The target is a DUF4178 domain-containing protein from Bacteroidota.

Target sequence: MENNMKEIRLGQGLGKLIFGMTRDQAKAILGAPSEKEKYSLSDDGDDTEAWHYDDLGLSLSFDQENEWKLTSIAVSSEDYKLEGEVLIGREMEEILDSISKKDWGEPEEDEEVAEESPEHRLLHIDEATLSLWFENGVLTELQWGPFYENESVKWPS

Starting minibinder sequence: NIYEKYKEYKRKTREVSKKVKQQKIKVKESNNKKEQKKLKKLMRLLKVVVHIRFFYSYLLKQQ

Predicted structure:
């Protein structure tokens, strides 16, 4: 079983996983997920299929609008590192301090989540396509995707 | 229409956030596996709608 999938690579992927992979390519790396879910949230062909690896604290998303390619990864385990740091489990103030020392861009708080669910806080760093999910001030999940350029996804190569 | 899609997913994000809030209250009151699973599913849905909203938000900035 693959056990070196611990490096978060902003804009690129996670370890051997690369944004833009097909579902078959991702399955060849990680094996079958614990659970698959398909979301049909509108009539306009923007379905999403999510794969959950609960034992790994990992979820992948594949979008119909992007030919069912990998476009989002979320991690919720302390096993994962971003630029050598374990962020999961740290308090928001510590995360903000770490971000201020990095070249990822400026964090901004999500208005829709904060307004409706104040115990949930969500920070975005749009330049890094990175979202940081907090529960009661503690980081519980990171979610990121490919970079975007000129009205389209910039697939890593 | 990209603007209409963005507005749609802004609204969906607010709606799902409200459902998450309500389900968290239910988990605190009941704290059984069924209610915990419902919360887990709602949190997963929340991440999906946020992801899609971001996509359309980006497309709007490019216009």
């Amino acid at each position: 079983m693959e056990n070196n999938m611990k490096e978060i690579r902003l804009g690129q992927g996670l370890g051997k996983l690369i944004f833009g992979m097909t579902r078959d390519q991702a399955k060849a790396i990680l094996g079958a997920p614990s659970e698959k879910e398909k979301y049909s949230l509108s009539d306009d062909g923007d379905d999403t299929e999510a794969w959950h690896y609960d034992d790994l604290g990992l979820s992948l998303s594949f979008d119909q609008e992007n030919e069912w390619k990998l476009t989002s990864i979320a991690v919720s385990s302390e096993d994962y590192k971003l630029e050598g740091e374990v962020l999961i489990g740290r308090e928001m103030e510590e995360i903000l301090d770490s971000i201020s020392k990095k070249d990822w861009g400026e964090p901004e708080e999500d208005e829709e989540v904060a307004e409706e669910s104040p115990e949930h806080r969500l920070l975005h760093i749009d330049e890094a396509t990175l979202s940081l999910w907090f529960e009661n001030g503690v980081l519980t999940e990171l979610q990121w995707g490919p970079f975007y350029e000129n009205e389209s996804v910039k697939w890593p190569s | 229409n990209i603007y209409e899609k963005y507005k749609e997913y802004k609204r969906k994000t607010r709606e799902v956030s409200k459902k998450v809030k309500q389900q968290k209250i239910k988990v605190k009151e009941s704290n059984n596996k069924k209610e915990q699973k419902k919360l887990k599913k709602l949190m997963r849905l929340l991440k999906v709608v946020v992801h899609i909203r971001f996509f359309y938000s980006y497309l709007l900035k490019q216009q």

All structures and binding effects described here are computed predictions, with no laboratory measurement behind them.

The first candidate, K47Y, is expected to be a weaker binder than the starting design, which remains the incumbent. On the binder's second helix, K47 lies against target W133 and E141, forms a salt bridge with E141 and hydrogen bonds to Q143 through its backbone. Tyrosine keeps the packing and the backbone bond but has no charge to offer E141. Binder K24 also loses hold of target H120, so the cost may not come from the salt bridge alone.

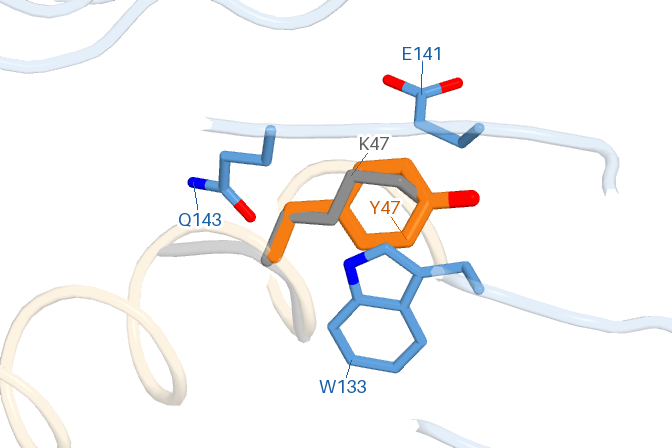
K47Y beside target W133, E141 and Q143, with the old side chain gray, the new one orange and target residues blue. The close-ups each come from a single predicted structure, whose polar contacts are dashed; the description keeps to bonds found in a majority of the models.

With R44I, the model predicts a much weaker binder. R44, also on the second helix, bridges to the target's acidic cluster of E35, E37 and D54 while resting against H52. Isoleucine retains only the H52 contact. The likely cost is placing a short, nonpolar side chain where a long, positive one paired with the surrounding carboxylates.

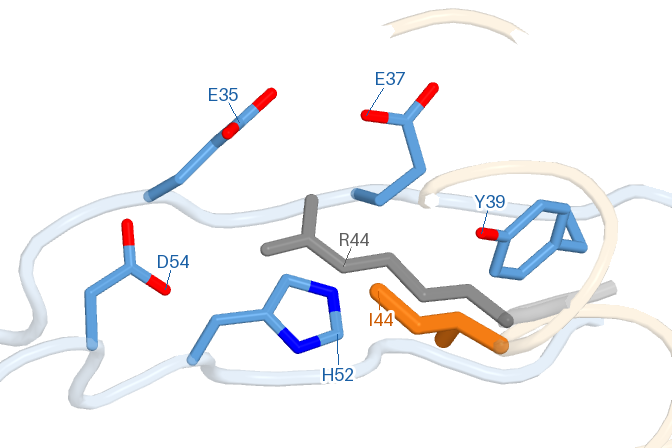
R44I with target E35, E37, Y39, H52 and D54.

E8M+K47E+R53S is also expected to bind far more weakly than the incumbent. On the first helix, M8 gains contact with target S42. E47 still touches target W133 but puts a negative charge next to E141, and S53 gives up arginine's salt bridges to target D110 and E112 and its hydrogen bond to H124. Both charge changes look unfavorable on such an acidic surface, though their shares cannot be separated.

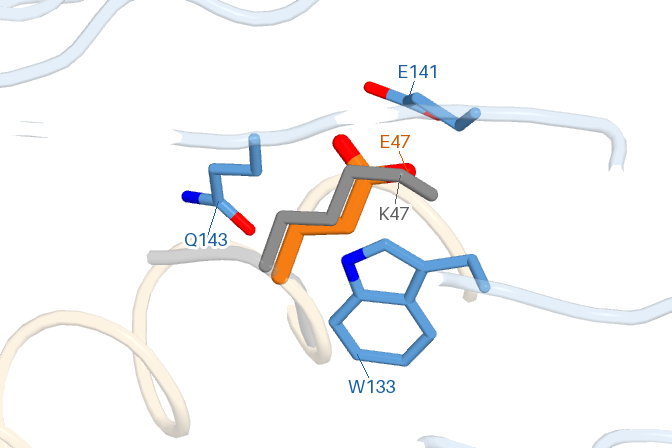
K47E with target W133, E141 and Q143.

The prediction for S17Y+K41N+I52T is a weaker binder. S17, on the first helix, only grazes the target, whereas tyrosine reaches V113, E116 and S117 and hydrogen bonds to H120. On the second helix, N41 forfeits lysine's salt bridges to target E35 and E37, and T52 loses what little contact isoleucine had. The binder also shifts on the target. The lost charge pairs or the shift could outweigh tyrosine's new contacts, but no substitution is isolated.

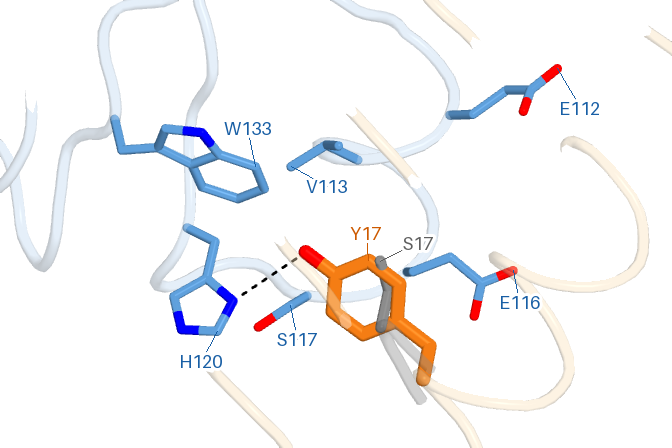
S17Y with target E112, V113, E116, S117, H120 and W133.

Q62K leaves predicted binding about where it was, and Q62 stays. At the end of the second helix, glutamine and lysine both lie against target E151. No salt bridge forms, which suggests that a positive charge gains little merely by being near an acid.

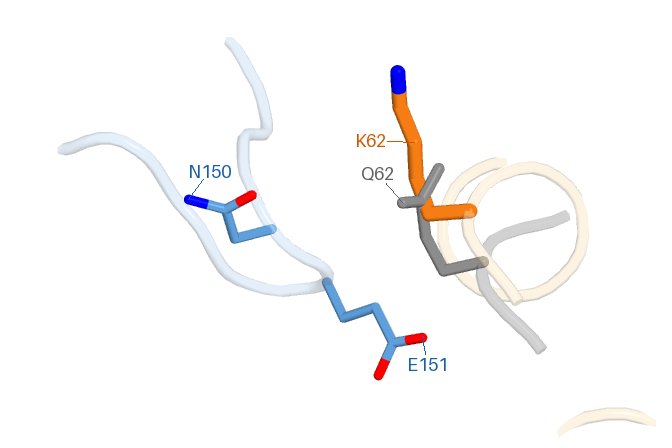
Q62K near target N150 and E151.

Next comes K41R+K47R+R53N, expected to be a weaker binder than the incumbent. The new arginines preserve the lysines' salt bridges, R41 with target E35 and E37, and R47 with target E141. N53, however, has no lasting contact where arginine engaged target D110, E112 and H124. That makes position 53 the leading suspect, as with R53S, although both changes come with other substitutions.

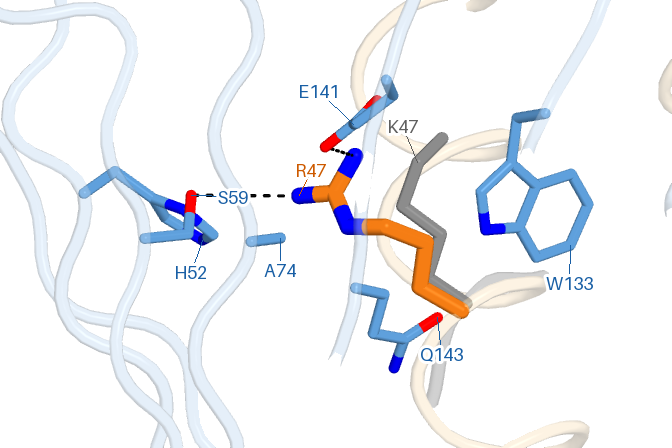
K47R with target H52, S59, A74, W133, E141 and Q143.

E8I makes no appreciable difference to predicted binding and is not kept. Binder E8 only brushes target L41 and S42, and isoleucine makes no consistent contact. This position seems too peripheral for a hydrophobic side chain to find anything to bury against.

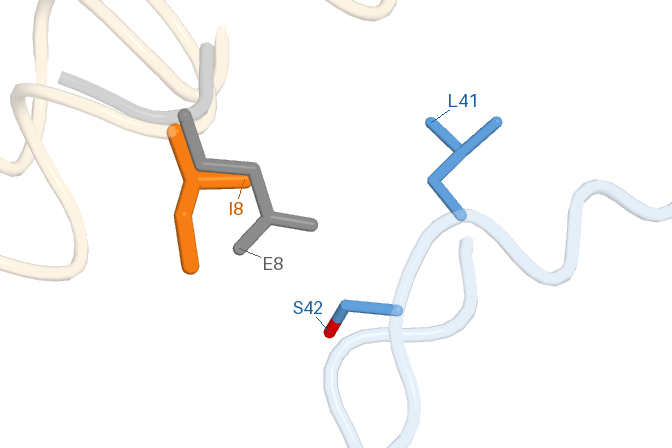
E8I near target L41 and S42.

S57K is expected to be a stronger binder and becomes the incumbent. Serine at this point on the second helix has no stable contact with the target, while lysine reaches D126 and forms a salt bridge. Target D126 already pairs with binder K61, a helical turn away. The gain plausibly comes from giving an idle position the length and charge to join that interaction.

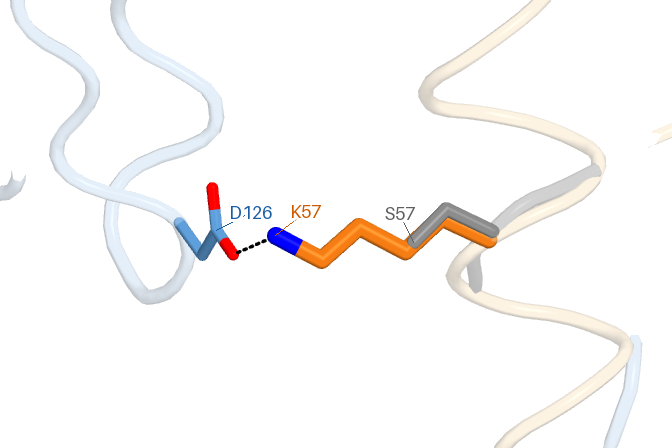
S57K with target D126.

Built on the S57K design, K5Y+K40T+V48M is predicted to be a much weaker binder. Y5 replaces lysine's salt bridges to target D44 and D46 with a hydrogen bond to D44, and T40 loses the salt bridge to target D54. M48 sits against target Y39 and T48, as valine does. Removing positive charge from separate acidic patches together is a reasonable explanation, but the blame cannot be assigned to one substitution.

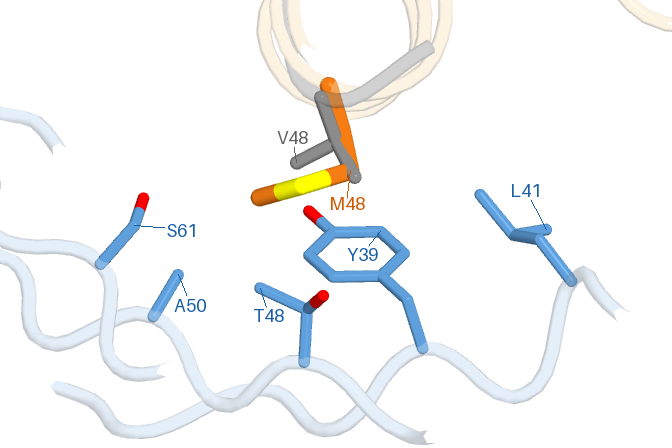
V48M with target Y39, L41, T48, A50 and S61.

For V48W, expected binding is essentially unchanged, so valine is retained. Tryptophan keeps the contacts with target Y39 and T48, extends to S40 and hydrogen bonds to T48, while the binder's first helix loses some contacts around target L41 and S42. The site evidently accepts a large side chain without rewarding it, which makes bulk at 48 an unlikely cause of the previous result.

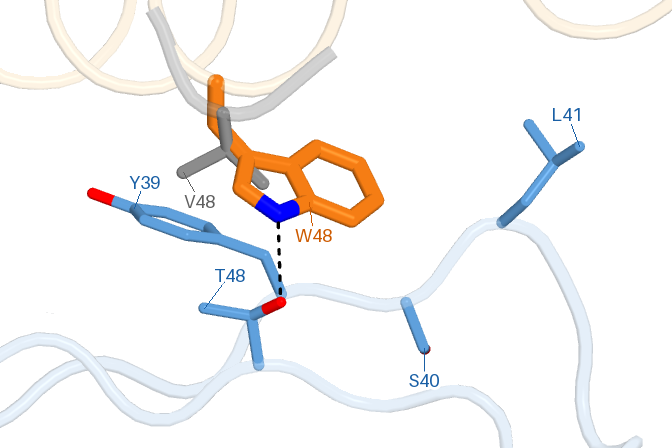
V48W with target Y39, S40, L41 and T48.

A much weaker binder is expected from S17L. Leucine makes fuller contact than serine, settling against target E112, V113 and E116, while binder K5 and Y9 lose their links to target D46. A branched nonpolar group may fit awkwardly between those glutamates, but the contacts do not account well for a drop this large.

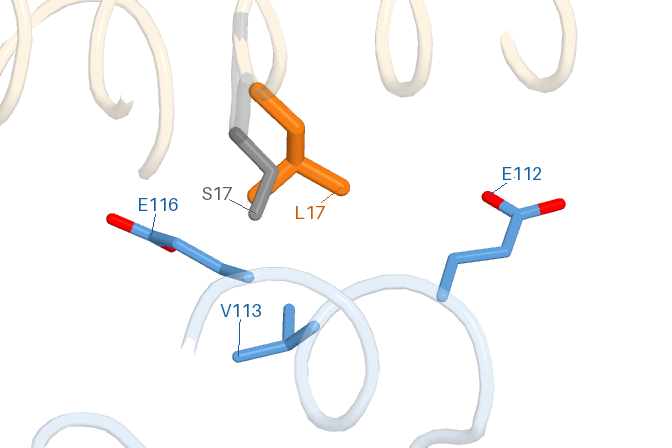
S17L with target E112, V113 and E116.

S17M+K18R+R53K yields what is expected to be a stronger binder, and all three substitutions join S57K in the new incumbent. M17 lies along target V113, E116 and H120, where its flexible, unbranched chain may fit better than leucine or tyrosine. R18 forms a salt bridge with target E116, which lysine did not engage. K53 loses the hydrogen bond to target H124 but, unlike serine or asparagine, keeps the salt bridges to D110 and E112. Credit belongs to the set. Binder K5 and Y9 let go of target D46 here too, so that loss alone is a poor explanation for S17L.

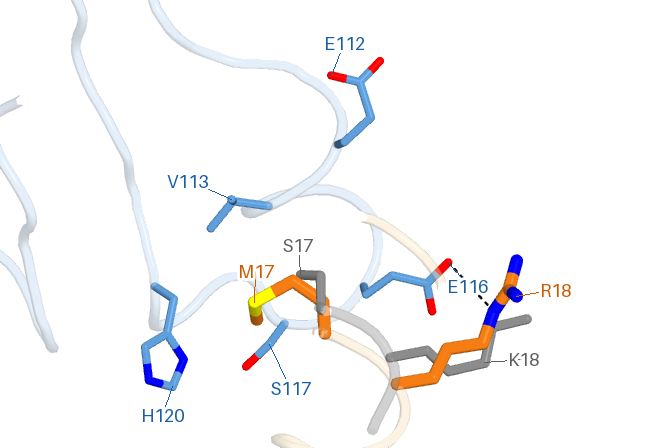
S17M+K18R with target E112, V113, E116, S117 and H120.

Against this incumbent, K5M+L45Y+K47R is expected to bind about equally well and is not adopted. M5 drops lysine's remaining salt bridge, to target D44. Y45 adds target L41 to leucine's contact with Y39, and R47 reproduces lysine's interactions. Either the changes offset one another or each matters little.

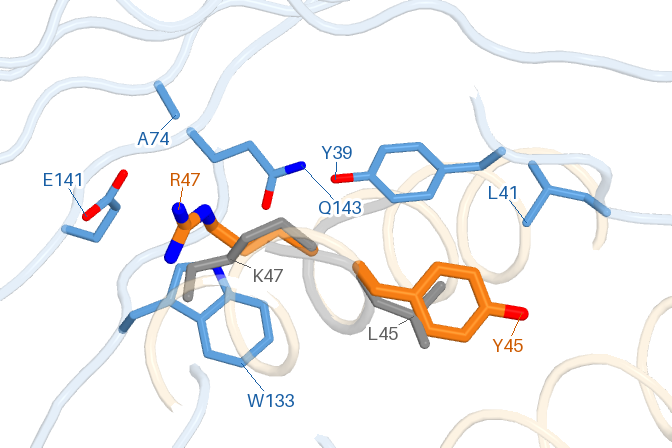
L45Y+K47R with target Y39, L41, A74, W133, E141 and Q143.

L45Y alone also leaves the binding prediction level, and leucine stays. The ring again spans target Y39 and L41, and binder I52 comes into contact with L41 too. Since this extra packing brings no clear gain, it probably was not hiding a large penalty from K5M.

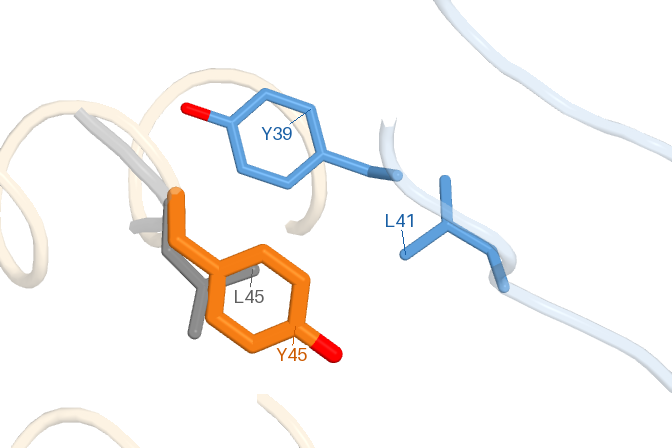
L45Y with target Y39 and L41.

V50P is expected to be a weaker binder. Valine and proline both contact the target's hydrophobic L122 and W133, but proline lacks a backbone amide hydrogen and tends to bend a helix. Strain within the second helix is the likely cause, consistent with binder H51 losing its hydrogen bond to the backbone of target T71 and binder Y58 releasing target E151.

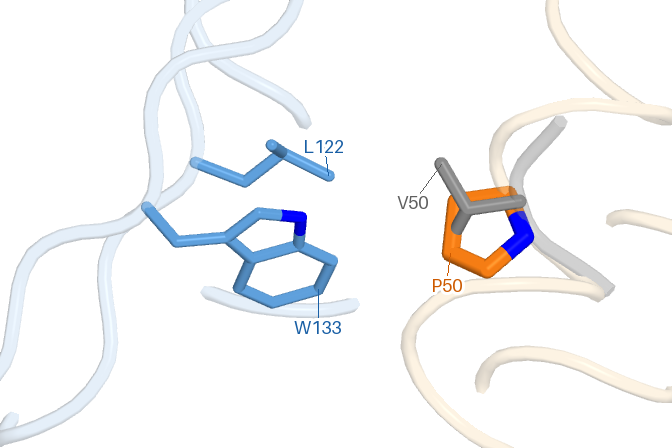
V50P with target L122 and W133.

With M43K, predicted binding is much the same, and the incumbent stands. Methionine, on the second helix, makes only glancing contact with target H120 and E135, while lysine forms a salt bridge with E135. Binder K24, already paired with E135, meanwhile loses its bridge to target E119, so the change may simply trade one charge pair for another.

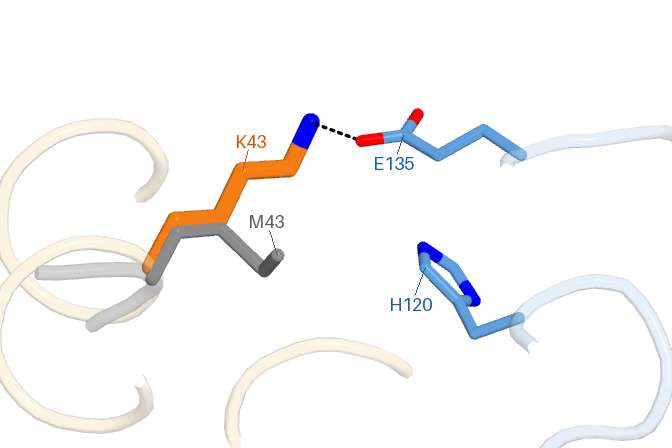
M43K with target H120 and E135.

On its own, K47R is neutral for predicted binding and is not carried forward. Arginine matches lysine's packing against target W133, E141 and Q143, its salt bridge to E141 and its backbone bond to Q143. This supports looking to the other substitutions for the decline with K41R+K47R+R53N, although the background has since changed.

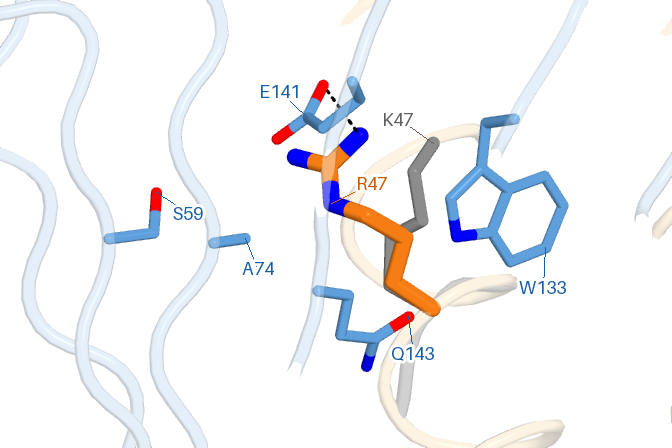
K47R with target S59, A74, W133, E141 and Q143.

K21F is expected to be neither a stronger nor a weaker binder, so K21 remains. On the first helix, lysine just skims target E116, whereas phenylalanine rests on the loop residues S117 and P118. Binder R18 loses its packing against E116, which may cancel any benefit from the ring.

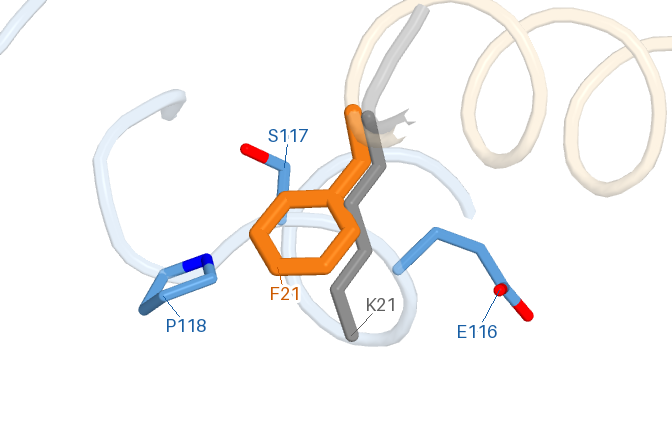
K21F with target E116, S117 and P118.

K47Y, now made on the current incumbent, is expected to bind about as well as that design and is not kept. As before, tyrosine keeps the contacts with target W133 and E141 and the backbone bond to Q143, but loses the salt bridge. This time binder K24 holds on to target H120. The contacts do not settle why the outcomes differ, but the E141 salt bridge appears dispensable in this background.

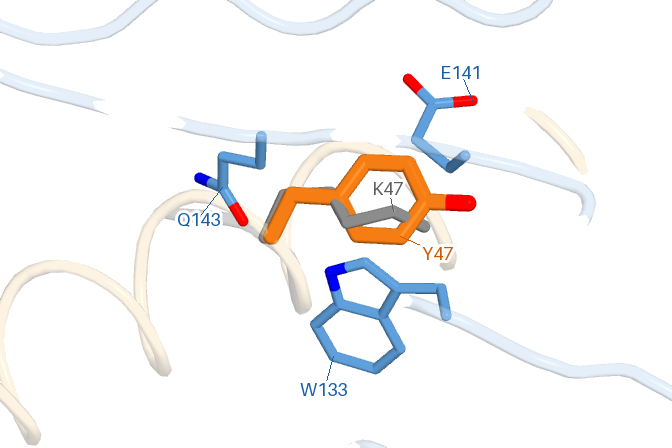
K47Y with target W133, E141 and Q143.

The best design overall carries S17M+K18R+R53K+S57K. It is expected to be a stronger binder than the starting design, and its interface is modelled with confidence.

Final sequence: NIYEKYKEYKRKTREVMRKVKQQKIKVKESNNKKEQKKLKKLMRLLKVVVHIKFFYKYLLKQQ

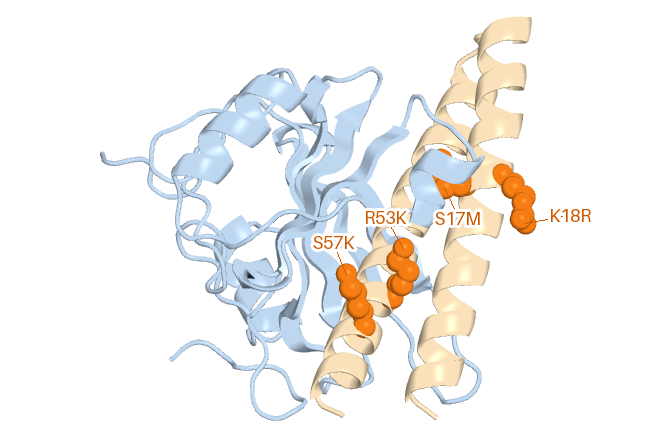
The final complex, with the target pale blue, the binder pale orange and the side chains that differ from the start as orange spheres.

The predictions favor a binder that meets this target's acidic patches with long, positive side chains. The clearest cases are binder R44, facing target E35 and D54, and binder K57, facing target E108 and D126. Candidates with several substitutions also point to lysine or arginine at binder 41, for target E35 and E37, and at binder 53, for target D110 and E112. On the first helix, M17 and R18 are favored together with K53, covering target V113, E116 and H120. Binder K10, R14, K24 and K61 supply further salt bridges, though none is varied.

Between the charges, modest hydrophobic side chains appear sufficient: binder L45 and V48 against target Y39, and binder L46 and V50 against target W133. Binder 47 also lies on W133 and accepts lysine, arginine or, depending on background, tyrosine. Binder H51, F54, F55 and Y58 extend the interface toward target T71, H124 and Y148, but their preferences are untested.

The predictions argue against removing the charge at binder 44, proline at 50 and leucine at 17, and less directly against an acid at 47 or a short neutral residue at 41 or 53. Larger rings at binder 21, 45 and 48 and added lysines at 43 and 62 bring no expected gain, so a new contact or charge is not in itself a sign of a better design.